Single substitutions in a helical minibinder against a Hyellaceae N-acetyltransferase domain

The target was an N-acetyltransferase domain-containing protein from Hyellaceae. Its binding site lay where a helix near the N-terminus meets neighbouring strands and loops. All structures and binding outcomes described here were computed, and none was measured experimentally.

Target sequence: MDICAIAKLDLQVISQLYVSVFSSPPWNEDWEFTWAYERLNWIYQSQGFAGYIALDSKQILGAIMGHFVPFKGKKGFEIVEFLVAANYQNQGIGKKLLTQLELNLKQDNYDYIWLLTAKDSSAESFYCQRNYQRDCKIVLLNKEL

Starting binder sequence: KKLSKNQKIIKAVYDAMFEELISIHYEYRPKIKDKKALAAYNDFMYDIYEEMKAAYDEAMAAQ

In silico complex, binder last:
Amino acid sequence: MDICAIAKLDLQVISQLYVSVFSSPPWNEDWEFTWAYERLNWIYQSQGFAGYIALDSKQILGAIMGHFVPFKGKKGFEIVEFLVAANYQNQGIGKKLLTQLELNLKQDNYDYIWLLTAKDSSAESFYCQRNYQRDCKIVLLNKEL
Amino acid sequence: KKLSKNQKIIKAVYDAMFEELISIHYEYRPKIKDKKALAAYNDFMYDIYEEMKAAYDEAMAAQ
Repeated sequence: MDICAIAKLDLQVISQLYVSVFSSPPWNEDWEFTWAYERLNWIYQSQGFAGYIALDSKQILGAIMGHFVPFKGKKGFEIVEFLVAANYQNQGIGKKLLTQLELNLKQDNYDYIWLLTAKDSSAESFYCQRNYQRDCKIVLLNKEL
Repeated sequence: KKLSKNQKIIKAVYDAMFEELISIHYEYRPKIKDKKALAAYNDFMYDIYEEMKAAYDEAMAAQ
């Protein structure tokens, strides 16, 4: 298994994986390829983009993507998308992807990472096992327009 | 999505070419260790994809 930095062509394949993963349990969301590509390309073109794919035998097994966020003179990084193919979950692929991202961000003098994930989910547990902590002082608010 | 007979053929050809392009891309990409060579390779592969997609879109619109 190889971990490689995301290149533009990879977005085509990651978008196919995105639809497959998020249209399946536990998310069961309605995604079309064009919506997935639009979202992933938006992340890819963001300032301070960084992202990695996990490759095995000519297929993508997973991807992690995010971007730089400045705050009070600190270098922050937001993980925006993180996915592993359903039939390859619980095989340490997510851990390897996150570890590679963290190593590269440390080398680039980043101060911290944050992300949003589903409350009380397996995803939250995955991050907490890697010493990520819930920020209990922040809420997400929305309004339909 | 109502594709004509010719559009179905063009799509099948494009899908096969795309799958082959991706297969080549991931077979050889991990073998390139030099940073400069990898950047050139990634640009080359993306340029090929763009030309394929543009030709496909033009052919589909002509039907």

The target contributed Lys8, Leu9, Asp10, Gln12, Val13 and Gln16 from the helix, Asp2, Cys4, Ala5, Ile53, Leu55 and Ile60 from strands, and Ala7 and Lys58 from loops. The 63-residue binder faced this surface with two helices. Each variant carried one substitution and was compared with the template, meaning the best design up to that point.

With M17Q in the first helix of the binder, the complex was predicted to be more stable than the starting one. Neither methionine nor glutamine touched the target consistently, so the contacts did not explain the gain. Gln17 was carried forward.

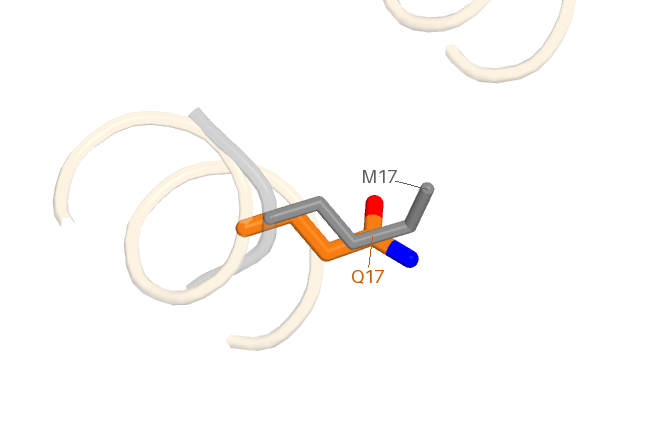
M17Q, with no target residue near enough to be drawn; in the close-ups, the old side chain is gray, the new one orange and target residues blue. Each close-up shows one of several predicted models, with close polar atoms joined by dashes; the text follows the consensus of the predictions, so the two can differ.

On introducing Y26F in the first helix, predicted affinity increased. Tyr26 had hydrogen-bonded to target Asp10 and lain against it, Val13, Leu55 and Ile60. Phe26 gave up Asp10, kept the hydrophobic partners and also reached Lys58 and Gln59, while binder Leu21 came against target Leu9. The largely nonpolar patch may have favored a ring without a hydroxyl, a group that is costly to remove from water. This variant became the template.

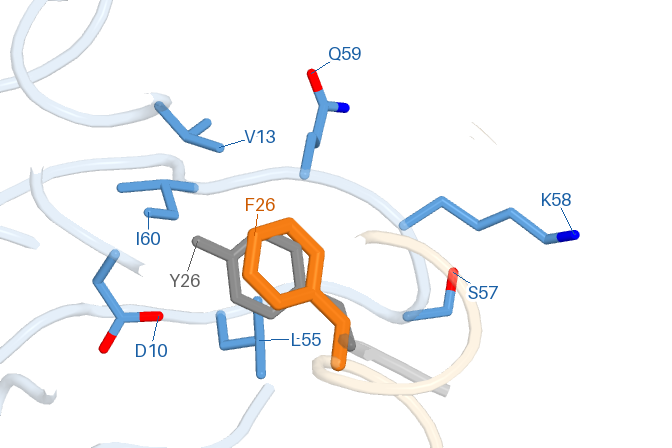
Y26F with target Asp10, Val13, Leu55, Lys58, Gln59 and Ile60.

With Y46R in the second helix, modelled binding was weaker than for the template. Tyr46 had covered target Lys8 and Leu9, whereas arginine touched only Lys8. Binder Tyr14 gained a hydrogen bond and packing with target Gln12, but binder Phe26, Asn42 and Tyr49 lost their packing against Gln59, Ala7 and Gln12, respectively. Replacing a broad ring with a positive charge beside a lysine was a plausible cause, and Tyr46 was retained.

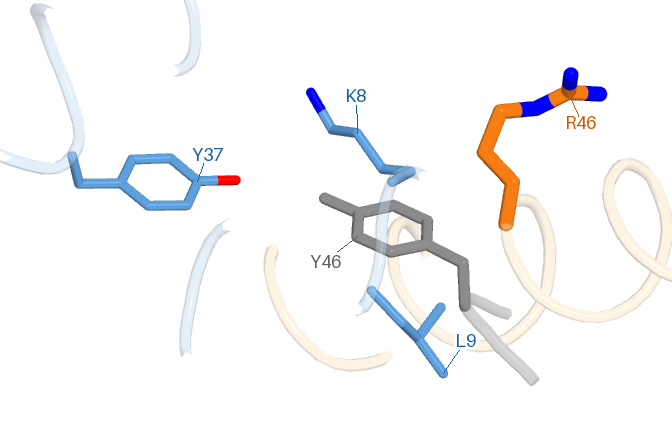
Y46R with target Lys8, Leu9 and Tyr37.

When the binder acquired Y49R, one turn along the same helix, the computed complex was less stable. Arginine still touched target Leu9 and hydrogen-bonded to Gln12, but it lacked the tyrosine's packing against Gln12. The hydrogen bond thus seemed a poor replacement for the ring surface, and the substitution was dropped.

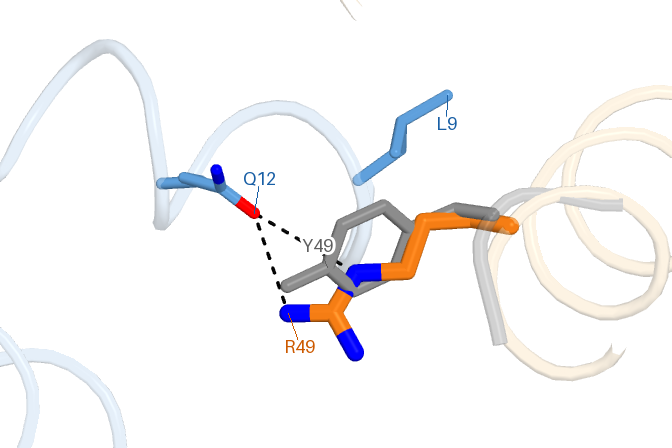
Y49R with target Leu9 and Gln12.

After M45E, also in the second helix, expected affinity stayed about the same. Met45 had only grazed target Leu9, and glutamate rested against it more fully. A carboxylate offers little to a leucine, which may be why the closer contact brought no benefit. The template was unchanged.

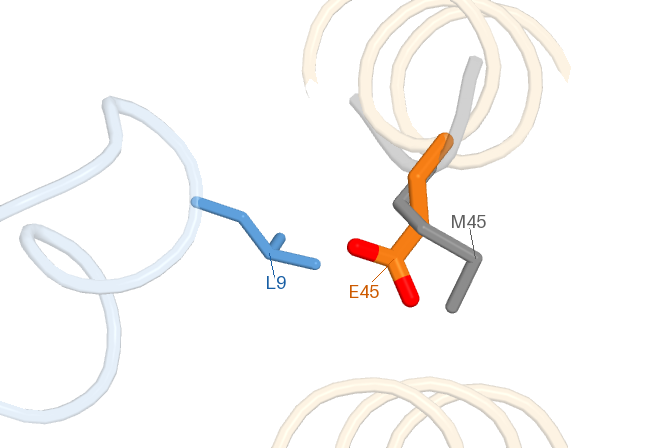
M45E with target Leu9.

With H25R in the first helix, predicted binding was far weaker. His25 had lain against target Leu9 and hydrogen-bonded to Asp10, and arginine kept the former contact while forming a salt bridge with Asp10. Binder Leu21 lost Leu9, and binder Phe26 exchanged target Lys58 for Ser57. These shifts alone hardly explained so large a loss, although a flexible cation may have fitted poorly beside the leucine. His25 was retained.

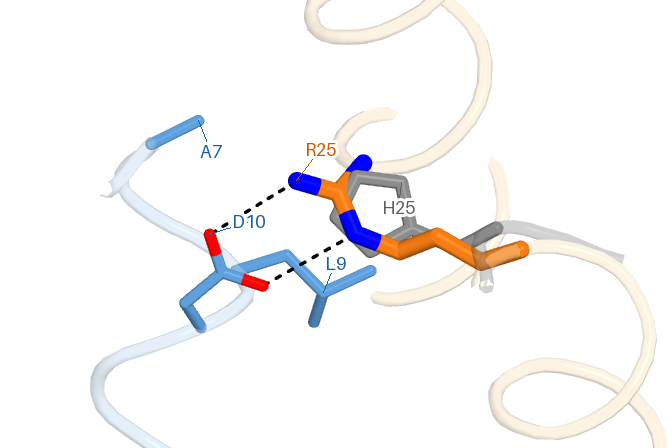
H25R with target Ala7, Leu9 and Asp10.

Given Y46V, the modelled complex was far less stable. Valine still touched target Lys8 and Leu9, and the only contact lost was between binder Pro30 and target Asp2. The identity of the partners therefore said little about the result. Valine covers much less surface than tyrosine and is less suited to a helix, and together with Y46R this suggested a need for a large ring. Tyr46 again stayed.

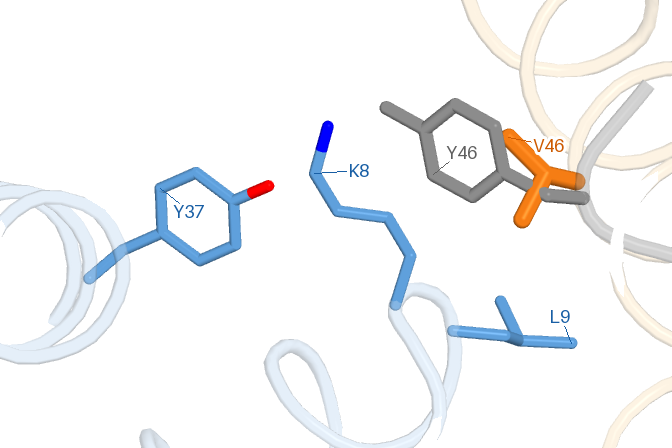
Y46V with target Lys8, Leu9 and Tyr37.

On introducing H25Y, computed affinity increased. Tyrosine rested on target Leu9 without the histidine's hydrogen bond to Asp10, and binder Leu21 lost its contact with Leu9. Since arginine had engaged Asp10 and fared poorly, the position appeared to reward a broad, uncharged ring over the leucine more than a polar link to the aspartate. Tyr25 entered the template.

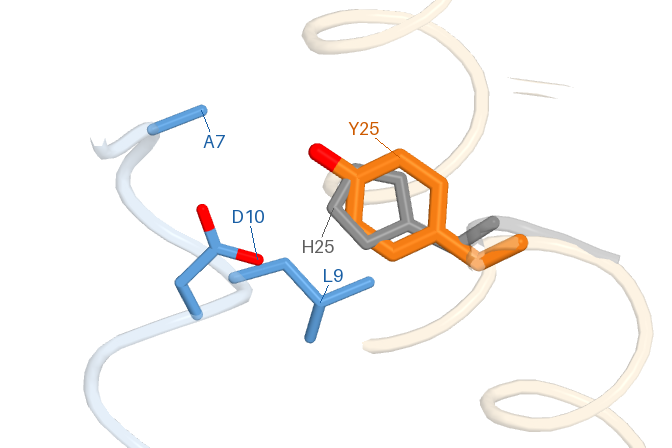
H25Y with target Ala7, Leu9 and Asp10.

With N6D near the start of the first helix, predicted binding was about the same as for the template. Neither side chain had a persistent target partner, consistent with a charge added away from the interface. Asn6 was kept.

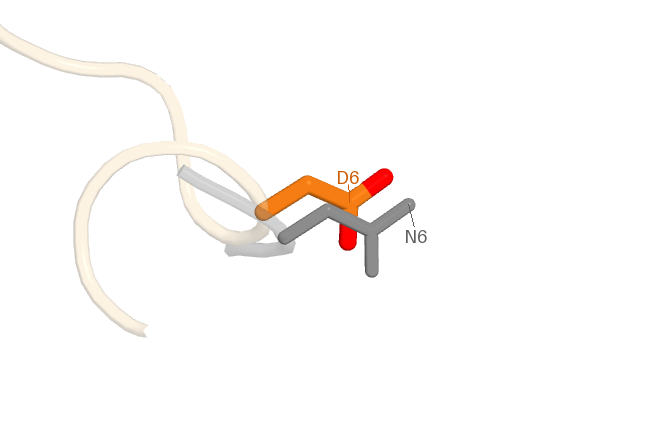
N6D, with no target residue near enough to be drawn.

When the binder acquired F18T in the first helix, the complex was predicted to be less stable. Phe18 had leaned on target Gln12, whereas threonine made no lasting contact, presumably because it was too short. Binder Tyr25 gained a hydrogen bond to target Asp10, but binder Pro30 lost Asp2. The substitution was not adopted.

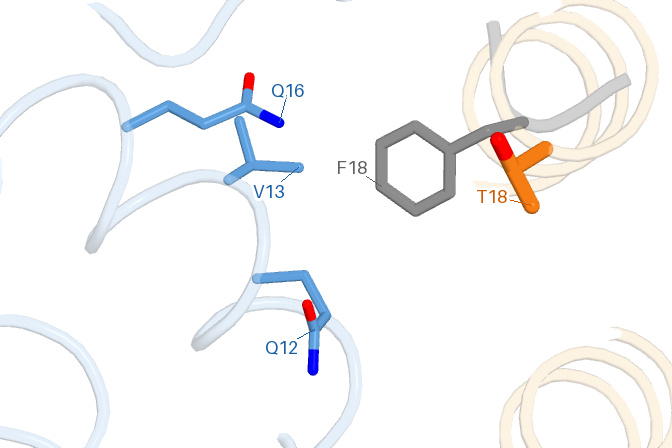
F18T with target Gln12, Val13 and Gln16.

After R29M in the first helix, expected affinity fell sharply. Arg29 had formed a salt bridge with target Asp10 and a hydrogen bond to the backbone of Ala5, and the methionine side chain can supply neither. The binder adopted a different pose, with Met29 against target Phe33. This suggested that the charged group had helped to fix the binder's position, and Arg29 was retained.

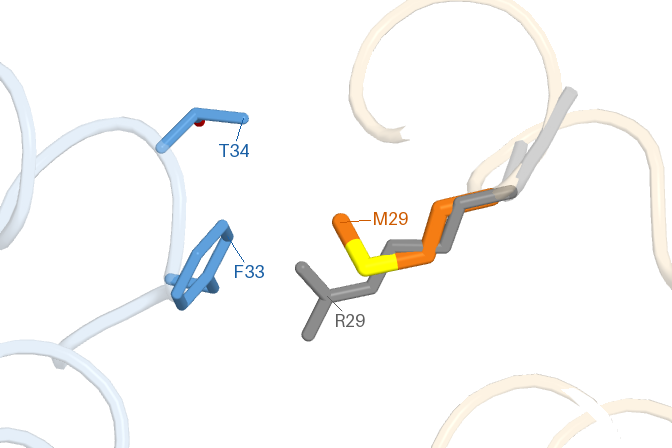
R29M with target Phe33 and Thr34, the old binder laid onto the new pose.

With Y49F in place, modelled binding was essentially unchanged. Phenylalanine lost the hydrogen bond to target Gln12 but preserved the packing against Leu9 and Gln12. This complemented Y49R, which had kept the bond and lost packing, and implied that the ring mattered more than the hydroxyl. The template kept Tyr49.

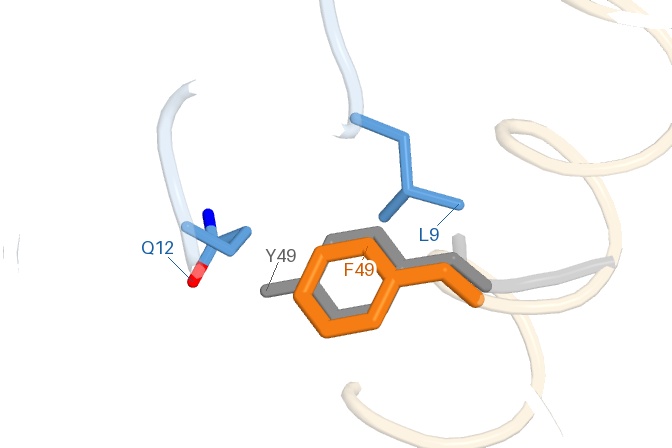
Y49F with target Leu9 and Gln12.

Given R29P, the computed complex was far less stable. The links to target Ala5 and Asp10 disappeared, and the binder again moved to a different pose, in which proline merely brushed target Thr34. Proline can also distort a helix, but the similar result with methionine pointed to the missing polar anchor as a shared cause. The variant was discarded.

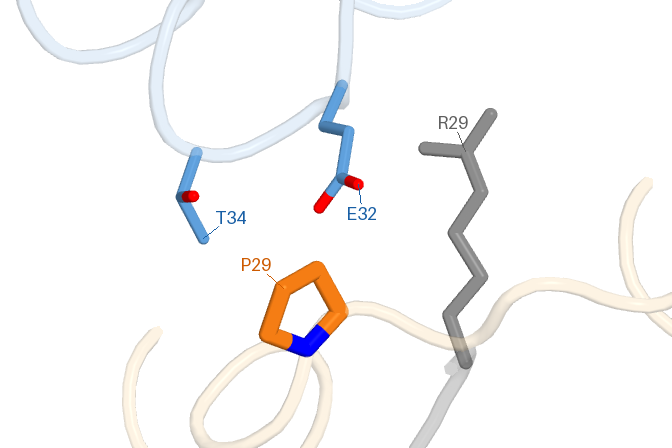
R29P with target Glu32 and Thr34, the old binder laid onto the new pose.

On introducing R29K, predicted affinity increased. Lysine preserved both the salt bridge with target Asp10 and the hydrogen bond to the Ala5 backbone, and added packing against Cys4. Binder Tyr25 now touched and hydrogen-bonded to Asp10, and binder Glu27 lay against target Lys58, although Phe26 lost Gln59. The compact amino group may have served the same anchor while letting its neighbours settle closer. Lys29 was carried forward.

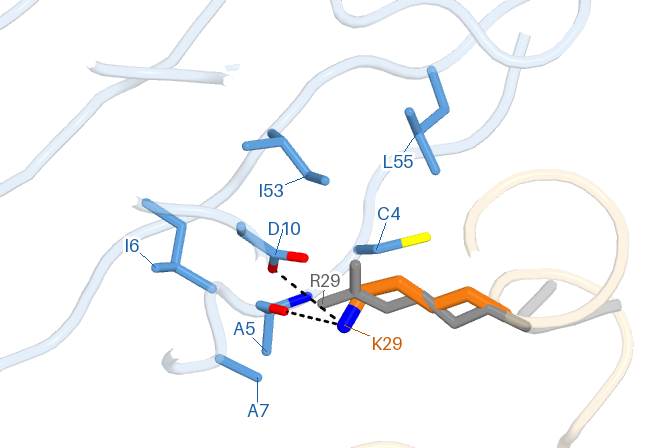
R29K with target Cys4, Ala5, Ala7, Asp10, Ile53 and Leu55.

With F26L in place, computed binding was weaker. Leucine kept target Val13, Leu55 and Lys58 but did not reach Ile60, and binder Phe18 lost its contact with target Gln12. Hydrophobicity alone seemed insufficient, with phenylalanine spanning the patch more completely. Phe26 was retained.

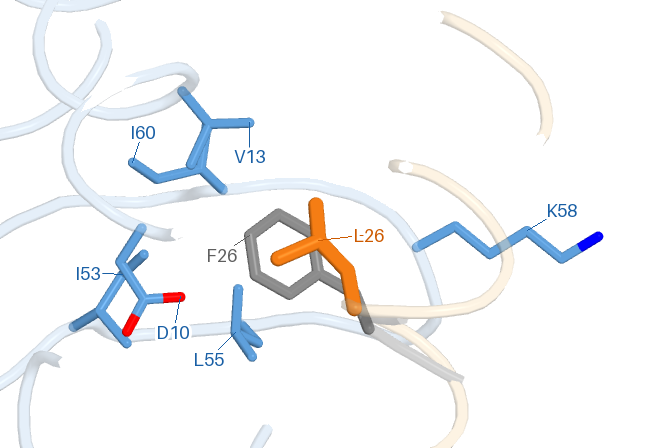
F26L with target Val13, Leu55, Lys58 and Ile60.

When the binder acquired K29N, the modelled complex was far less stable. Asparagine made only a glancing contact with target Cys4 and lost the interactions with Ala5 and Asp10. Although it can donate hydrogen bonds, it probably lacked the reach and charge shared by lysine and arginine. Lys29 stayed in the template.

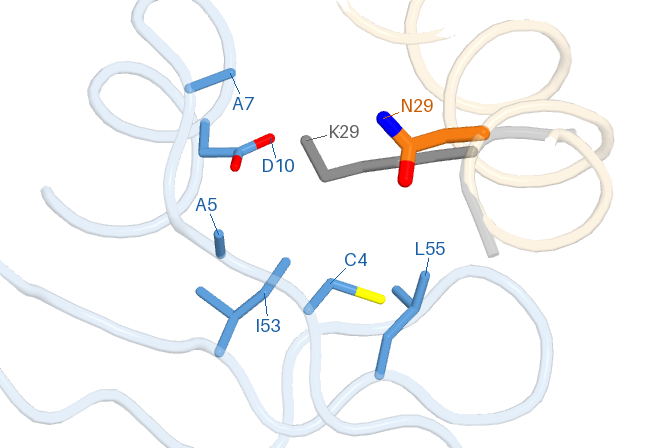
K29N with target Cys4, Ala5 and Asp10.

After F18W, expected affinity stayed about the same. Tryptophan kept the contact with target Gln12 and extended to Val13. Taken with F18T, this suggested that the position needed enough bulk to reach the target helix but gained little beyond a phenyl ring. Phe18 was kept.

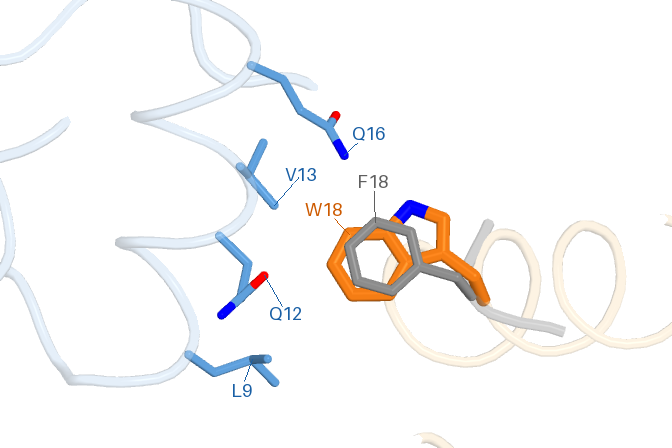
F18W with target Leu9, Gln12, Val13 and Gln16.

The best design overall combined M17Q, H25Y, Y26F and R29K. It was predicted to bind far better than the starting design, and its interface was modelled with confidence.

Final binder sequence: KKLSKNQKIIKAVYDAQFEELISIYFEYKPKIKDKKALAAYNDFMYDIYEEMKAAYDEAMAAQ

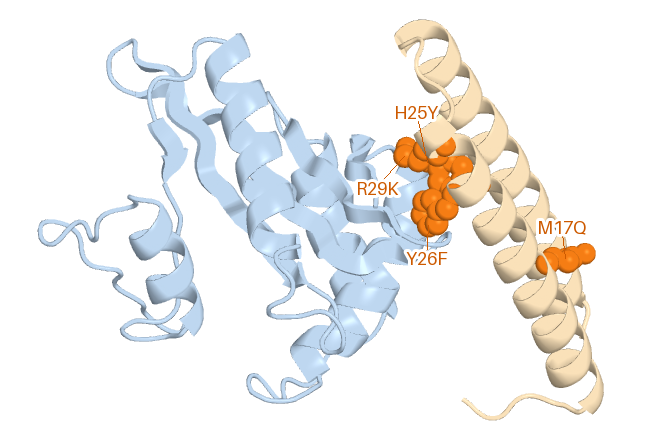
The final complex, with the target in pale blue, the binder in pale orange and the side chains that differ from the start as orange spheres.

Overall, the predictions favored a charged anchor surrounded by aromatic packing. Binder position 29 called for a long, positively charged side chain reaching target Asp10 and the Ala5 backbone, with lysine preferred to arginine. Position 26 favored phenylalanine across target Val13, Leu55 and Ile60, and position 25 favored tyrosine against Leu9. Tyrosine at 46 covered target Lys8 and Leu9, while tyrosine or phenylalanine at 49 and phenylalanine or tryptophan at 18 covered Gln12. Binder Ile22 on target Leu9 and Val13, Glu27 paired with Lys58, Pro30 on Asp2 and Asn42 on Ala7 completed the interface but were not varied. The predictions argued against uncharged residues at 29, arginine at 25, 46 or 49, and smaller nonaromatic side chains at 18, 26 or 46.